Biochemist: A leucine sits on a target loop between an aspartate and a methionine, with two arginines just beyond. The target is the lysozyme inhibitor LprI N-terminal domain-containing protein from Acetobacteraceae.

Its sequence: MVALVAAATASPALAGPNEDTFFEAGYTMCDAHMLQLAYDDDLMNRVMRNAAEKLRRGDGARVAADVERGRQMNRYEARRCPADEVYSAEQILLFAKYWRMDSISETRAKLSGNLVRGDHKNSLEAINDAR

The starting minibinder: GRIEIFELILKKMQEVRKTPKEDKEKIREILEELAEELEKKAEEVEDPEVKKLYREKFEQVEEFIEENKDDIDPGEVRIFFHNLLWFI

Predicted complex (target, then binder):
């Protein structure tokens, strides 16, 4: 029904077909990071390309399973996704400096925990726009 | 430390953002400059964990440049910078 109509209207994707296929299937940048963990691959572009090929062949169940496997391999990394979806890289750097944290990964974890609890007001007080 | 790696990569990402998407030669130049700075920092830094991270990021940039030596897609570059800024 609605999903079938959406599939029928999918972009021809001649410019950036891997991104289009991957994101149109409902995956995020963070899911691509989870695939990097699952495949032990340091290039996100490569795992996205491989996932898009599987999606085009109708093997989305394998892609979903591999994303979940990546999440299980490093739950700490998976918990960082909310911050990256809400804040820019510039903002994350400002938070790290404000909180005097040694690690961007730890900063993402703290921000993500605050977002999940609905406690982003304290985070906003620390924010300055990155220019 | 790790913050400086993030800052270096972020500055180069901002340079790419200011570059017209059709100016692929400039985008490649920025990536090559990033690789050079990462390699230089890897040699200068004494902390072995930080040195290793600089080398890992250098290798990622070199691999991306090689995979895209015939053509650089601005969309792929945006995704690549997200990749670089993550595991820090």
């Amino acid at each position: 029904m609605v999903a079938l109509v959406a599939a029928a209207t999918a972009s021809p994707a001649l410019a950036g077909p891997n991104e289009d296929t991957f994101f149109e299937a409902g995956y995020t940048m963070c899911d691509a990071h989870m695939l990097q963990l699952a495949y032990d691959d340091d290039l996100m572009n490569r795992v996205m390309r491989n996932a898009a090929e599987k999606l085009r062949r109708g093997d989305g169940a394998r892609v979903a399973a591999d994303v979940e496997r990546g999440r299980q391999m490093n739950r700490y990394e998976a918990r960082r996704c909310p911050a990256d979806e809400v804040y820019s890289a510039e903002q994350i750097l400002l938070f790290a400096k404000y909180w005097r944290m040694d690690s961007i990964s730890e900063t993402r974890a703290k921000l993500s925990g605050n977002l999940v609890r609905g406690d982003h007001k304290n985070s906003l007080e620390a924010i300055n726009d990155a220019r | 430390g790790r913050i400086e790696i993030f800052e270096l990569i972020l500055k180069k990402m901002q340079e790419v953002r200011k570059t017209p998407k059709e100016d692929k030669e400039k985008i490649r130049e920025i990536l090559e400059e990033l690789a050079e700075e990462l390699e230089k920092k890897a040699e200068e830094v004494e902390d072995p964990e930080v040195k290793k991270l600089y080398r890992e990021k250098f290798e990622q940039v070199e691999e991306f440049i090689e995979e895209n030596k015939d053509d650089i897609d601005p969309g792929e570059v945006r995704i690549f910078f997200h990749n670089l800024l993550w595991f820090i």

Structural biologist: Every structure and binding outcome here is a computed prediction, with no assay behind it. Each mutant is made from the running best and compared with it.

Biochemist: After R2K/I79G/H82L, does the binder attach better?

Structural biologist: No, it is predicted to attach far less well, with no reliable pose. In the starting binder's helix 4, I79 rests against target E19, M29, M44 and M48, and H82 hydrogen-bonds to target H33 and D84. Glycine cannot fill that space, nor leucine make those bonds, though neither change is isolated.

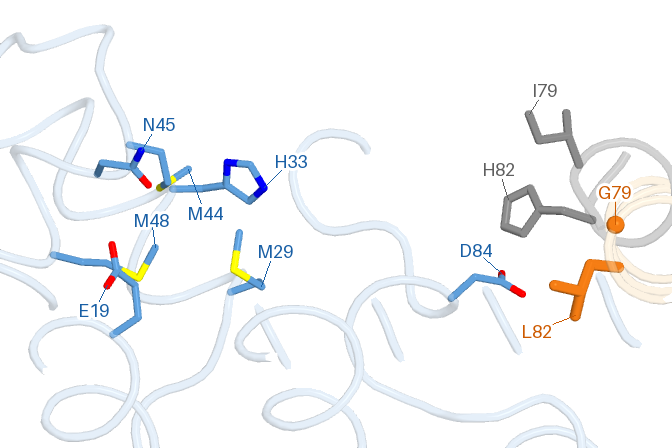
I79G/H82L near target M29, H33 and M44, with old side chains gray, new ones orange and target residues blue. Only one of the repeated predictions is pictured each time, with dashes for its possible hydrogen bonds; only those that persist from model to model count as bonds in the text.

Biochemist: Would you keep or drop E63Y/F64L/N83E/I88V?

Structural biologist: Drop it; predicted binding suffers badly. Binder positions 63 and 67, in helix 3, lose their salt bridges to the target's arginines, and position 83 loses its hydrogen bond to the target M44 backbone. Any of these losses could contribute.

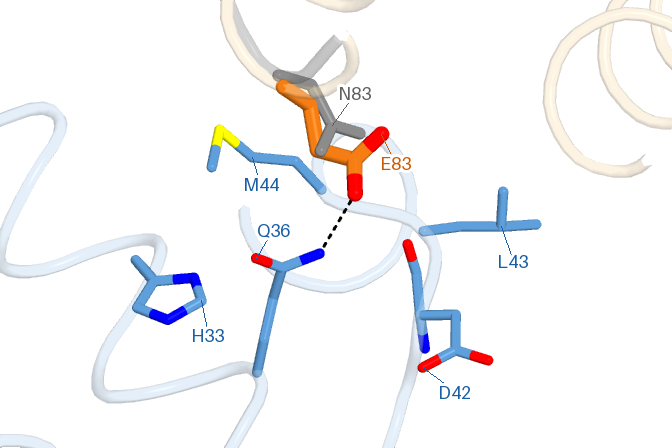
N83E near target D42, L43 and M44.

Biochemist: Would R17F/K21P/Q60I/V77A tighten or loosen the grip?

Structural biologist: Tighten it, in the model, so this becomes the running best. Binder I60 trades a hydrogen bond to the target D42 backbone for packing there, and binder F64 settles against target L43. That may outweigh binder R17's lost salt bridge to target E90. Positions 21 and 77 make no lasting contact, and the credit cannot be divided.

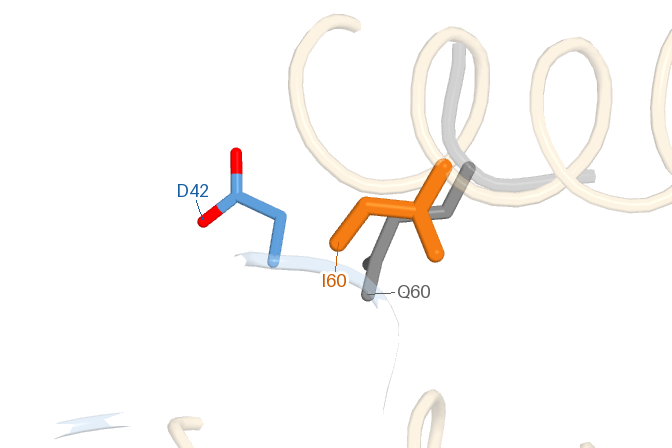
Q60I beside target D42.

Biochemist: Does R2V sacrifice binding strength?

Structural biologist: Yes, predicted strength falls. At the start of helix 1, arginine lies against target D102 and S103, while valine only grazes that region. It probably lacks the reach.

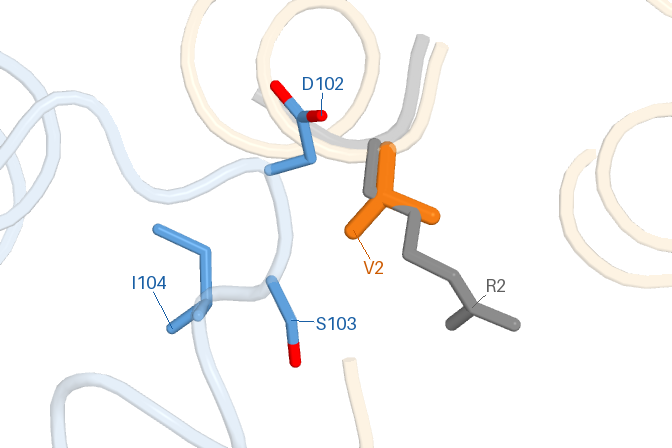
R2V near target D102, S103 and I104.

Biochemist: Does L10K/E63W/E67D attach better?

Structural biologist: No, far less well by prediction, and its placement is uncertain. Previously, binder L10 packs against target A89 and E90, E63 pairs with target R46, and E67 with target R46 and R49. The substitutions add charge to a packing position, remove one acid and shorten another, all plausible costs.

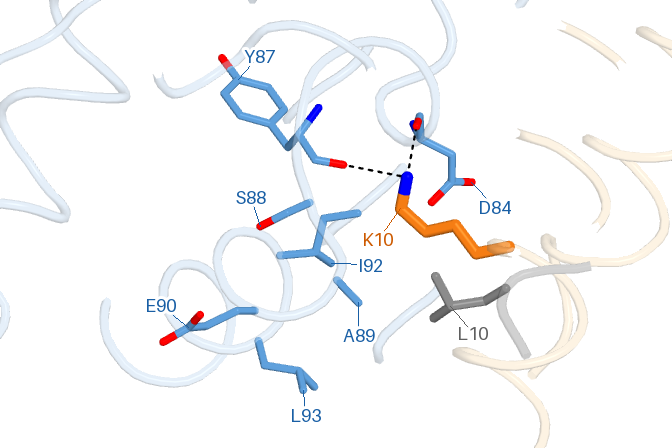
L10K near target A89, E90 and L93.

Biochemist: Keep or drop E7A?

Structural biologist: Drop it; computed binding suffers severely, and no dependable pose emerges. This helix 1 glutamate lies across target L93 and forms a salt bridge with target K97. Alanine offers neither length nor charge, so one or both likely matter.

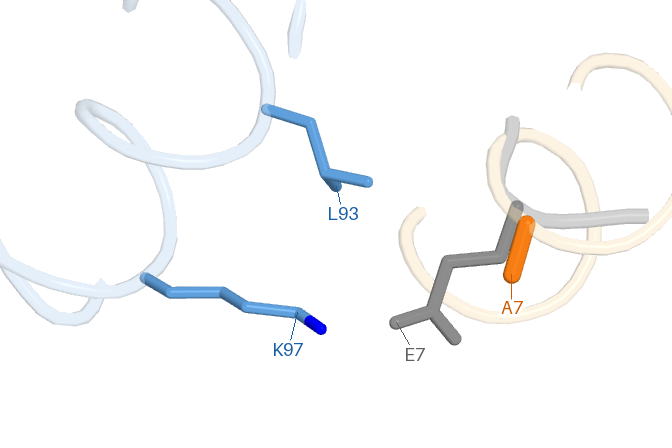
E7A laid onto the earlier design's pose, near target L93 and K97.

Biochemist: Would E76Y tighten or loosen the grip?

Structural biologist: Loosen it, the model says. In helix 4, E76 packs against target E19 despite their like charges, and its backbone hydrogen-bonds to target N45. Tyrosine merely brushes both, and binder F64 and F80 leave target L43. The ring may disturb how the helices sit.

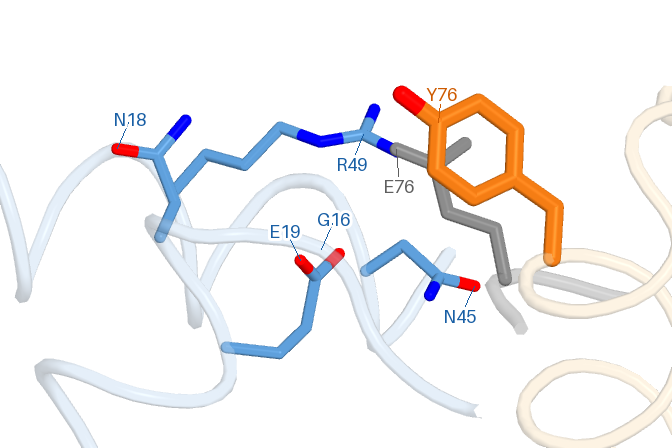
E76Y near target E19, N45 and R49.

Biochemist: Does I60T/F64Y/I79L/F80M sacrifice strength?

Structural biologist: Yes, a great deal of predicted strength. Both binder phenylalanines lean on target L43; tyrosine turns to target N45 instead, and methionine finds no stable partner. T60 and L79 still touch the target, so uncovering L43 is a reasonable suspect among several changes.

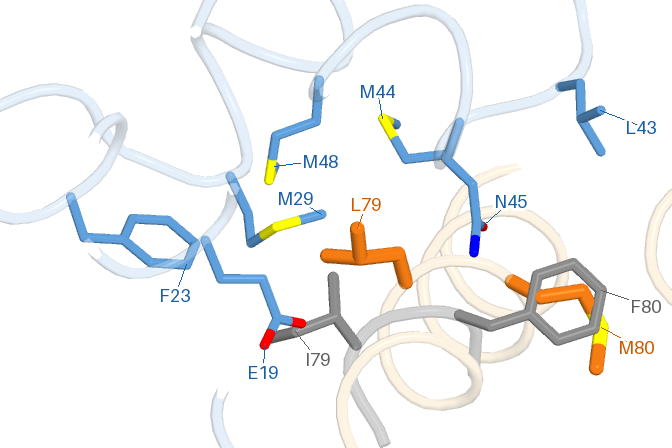
I79L/F80M near target M29, L43 and M44.

Biochemist: After F6T, does the binder attach better?

Structural biologist: No, it is expected to attach about as before, and the running best stays. Threonine gives up target A89 but still meets target L93 and I104. This helix 1 position apparently can manage without a ring.

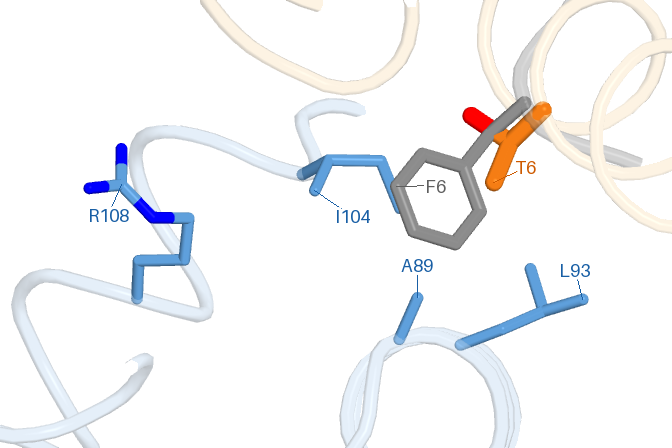
F6T near target A89, L93 and I104.

Biochemist: Keep or drop R2K/K11D/F87G?

Structural biologist: Drop it; modelled binding is much weaker. Binder K2 hardly reaches target D102 and S103, and position 11 makes no regular contact either way. In the binder's tail, glycine loses the phenylalanine's packing against target L37 and E77. The individual costs are unresolved.

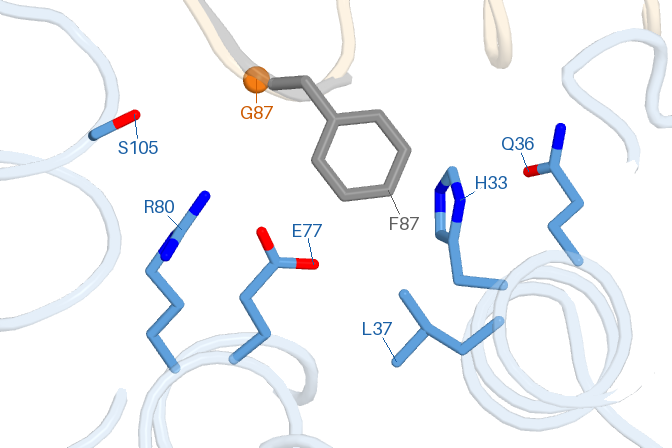
F87G near target L37, E77 and R80.

Biochemist: Would L10M/Q14N/F64R/I88L tighten or loosen the grip?

Structural biologist: Loosen it greatly, by prediction, leaving no trustworthy pose. Beforehand, binder L10 and Q14 engage target E90, F64 covers target L43, and I88 packs on target I104 while its backbone bonds to target I104 and S105. Even conservative swaps might upset those fits, and arginine is a poor partner for leucine.

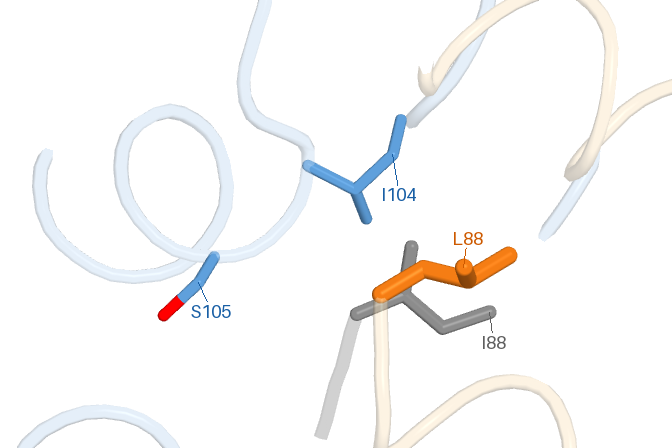
I88L beside target I104 and S105.

Biochemist: Does F87D sacrifice strength?

Structural biologist: No, predicted strength improves, making this the running best. Aspartate abandons target L37 and E77 and only skims target R80, S105 and R108, but binder W86 gains packing and a hydrogen bond with target E77. A better seated tryptophan, plus an acid near arginines, may explain it.

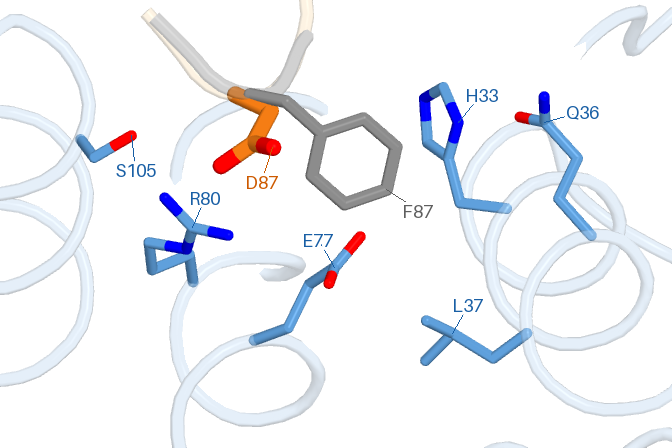
F87D near target E77, R80 and S105.

Biochemist: Does E76D attach better?

Structural biologist: No, it is predicted to attach far less well. Aspartate keeps the backbone bond to target N45 and the unfavorable charge near target E19, but loses the packing against E19. Binder I79 also leaves target A15. The shorter side chain may retain the repulsion without the compensating fit.

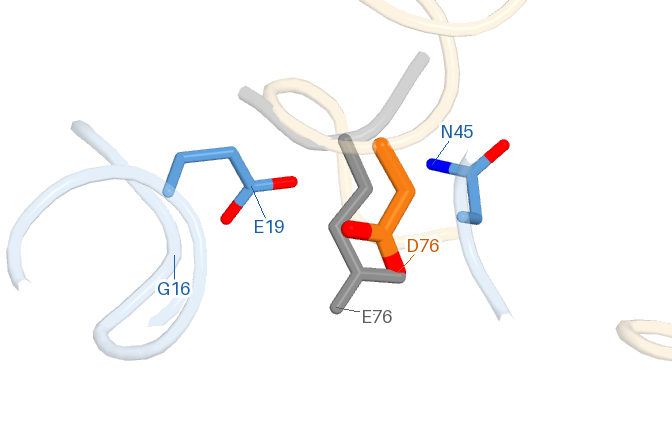
E76D near target G16, E19 and N45.

Biochemist: Keep or drop F80N?

Structural biologist: Drop it; predicted binding suffers. The small, polar asparagine scarcely meets target L43, and binder N83 loses its bond to the target M44 backbone. That leucine seems to need a broad hydrophobic partner.

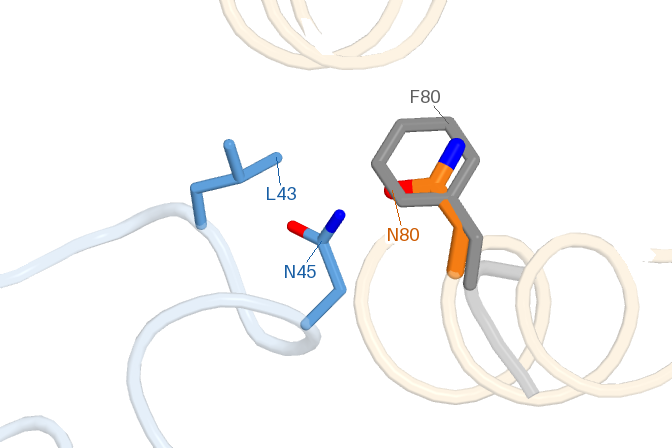
F80N near target L43 and N45.

Biochemist: Would E39K/E56K/E63D tighten or loosen the grip?

Structural biologist: Tighten it, computationally, and it becomes the running best. In helix 3, K56 forms a new salt bridge with target D42, while D63 keeps the bridge to target R46 and adds packing against target L43. K39, in helix 2, has no consistent target contact. Better charge matching is plausible, but no substitution is tested alone.

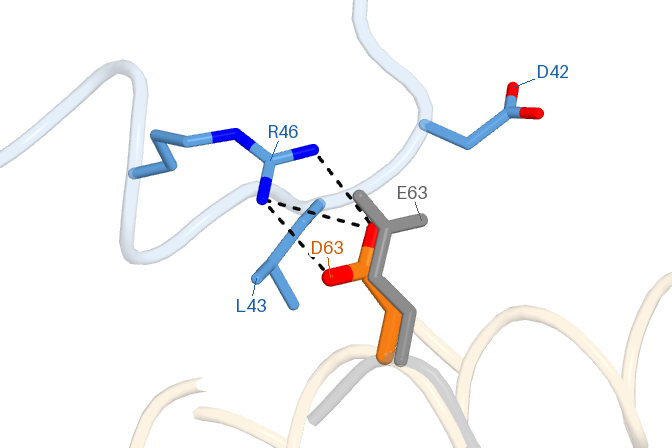
E63D near target D42, L43 and R46.

Biochemist: Does I3V/K56R/E76L/D87N sacrifice strength?

Structural biologist: No, predicted strength is about preserved, and the running best stands. Binder V3 loses target L93 and I104 but stays on target D102, and R56 still pairs with target D42. L76 sheds the like charge near target E19 but makes only glancing contacts. N87 trades a salt bridge with target R80, present in the running best, for a hydrogen bond to target E77. Gains and losses may cancel.

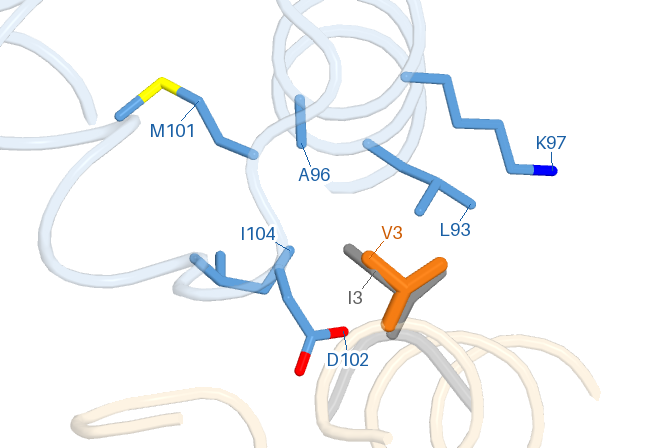
I3V near target L93, D102 and I104.

Biochemist: With K56 and D63 in place, does E76D attach better?

Structural biologist: No, predicted attachment is again far poorer. Packing against target E19 disappears while the like charge remains, and binder I79 again loses target A15. The helix 3 changes do not rescue it.

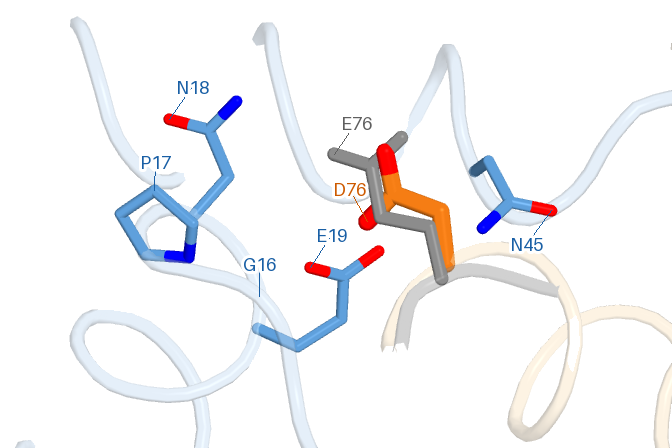
E76D near target G16, E19 and N45.

Biochemist: Which design comes out best, and what does this target want?

Structural biologist: The one carrying R17F/K21P/E39K/E56K/Q60I/E63D/V77A/F87D. It is predicted to bind far better than the start, with a confidently modelled interface.

Its sequence: GRIEIFELILKKMQEVFKTPPEDKEKIREILEELAEELKKKAEEVEDPEVKKLYRKKFEIVEDFIEENKDDIDPGEARIFFHNLLWDI

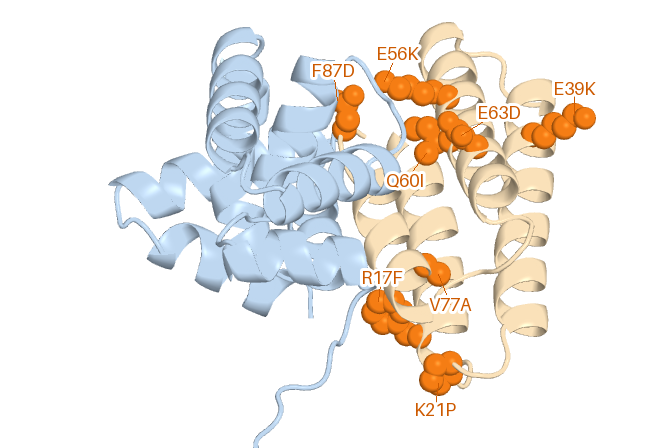
The whole final complex, with the target pale blue, the binder pale orange and side chains that differ from the start as orange spheres.

Structural biologist: In helix 1, the predictions favor a long arginine at 2 and glutamate at 7, facing target D102 and K97 respectively, while position 6 tolerates threonine. Around target L43, they favor hydrophobic cover from binder F80 and probably F64. Mutants with several substitutions suggest a base at 56 for target D42, and acids at 63 and 67 for the target's arginines.

Binder I79, N83 and I88 supply packing and backbone hydrogen bonds, though none is tested alone. In the tail, the predictions favor a small acid at 87 beside a well seated W86. They argue against shortening the side chains at 2 or 7, putting asparagine at 80, or replacing glutamate at 76 with tyrosine or, especially, aspartate.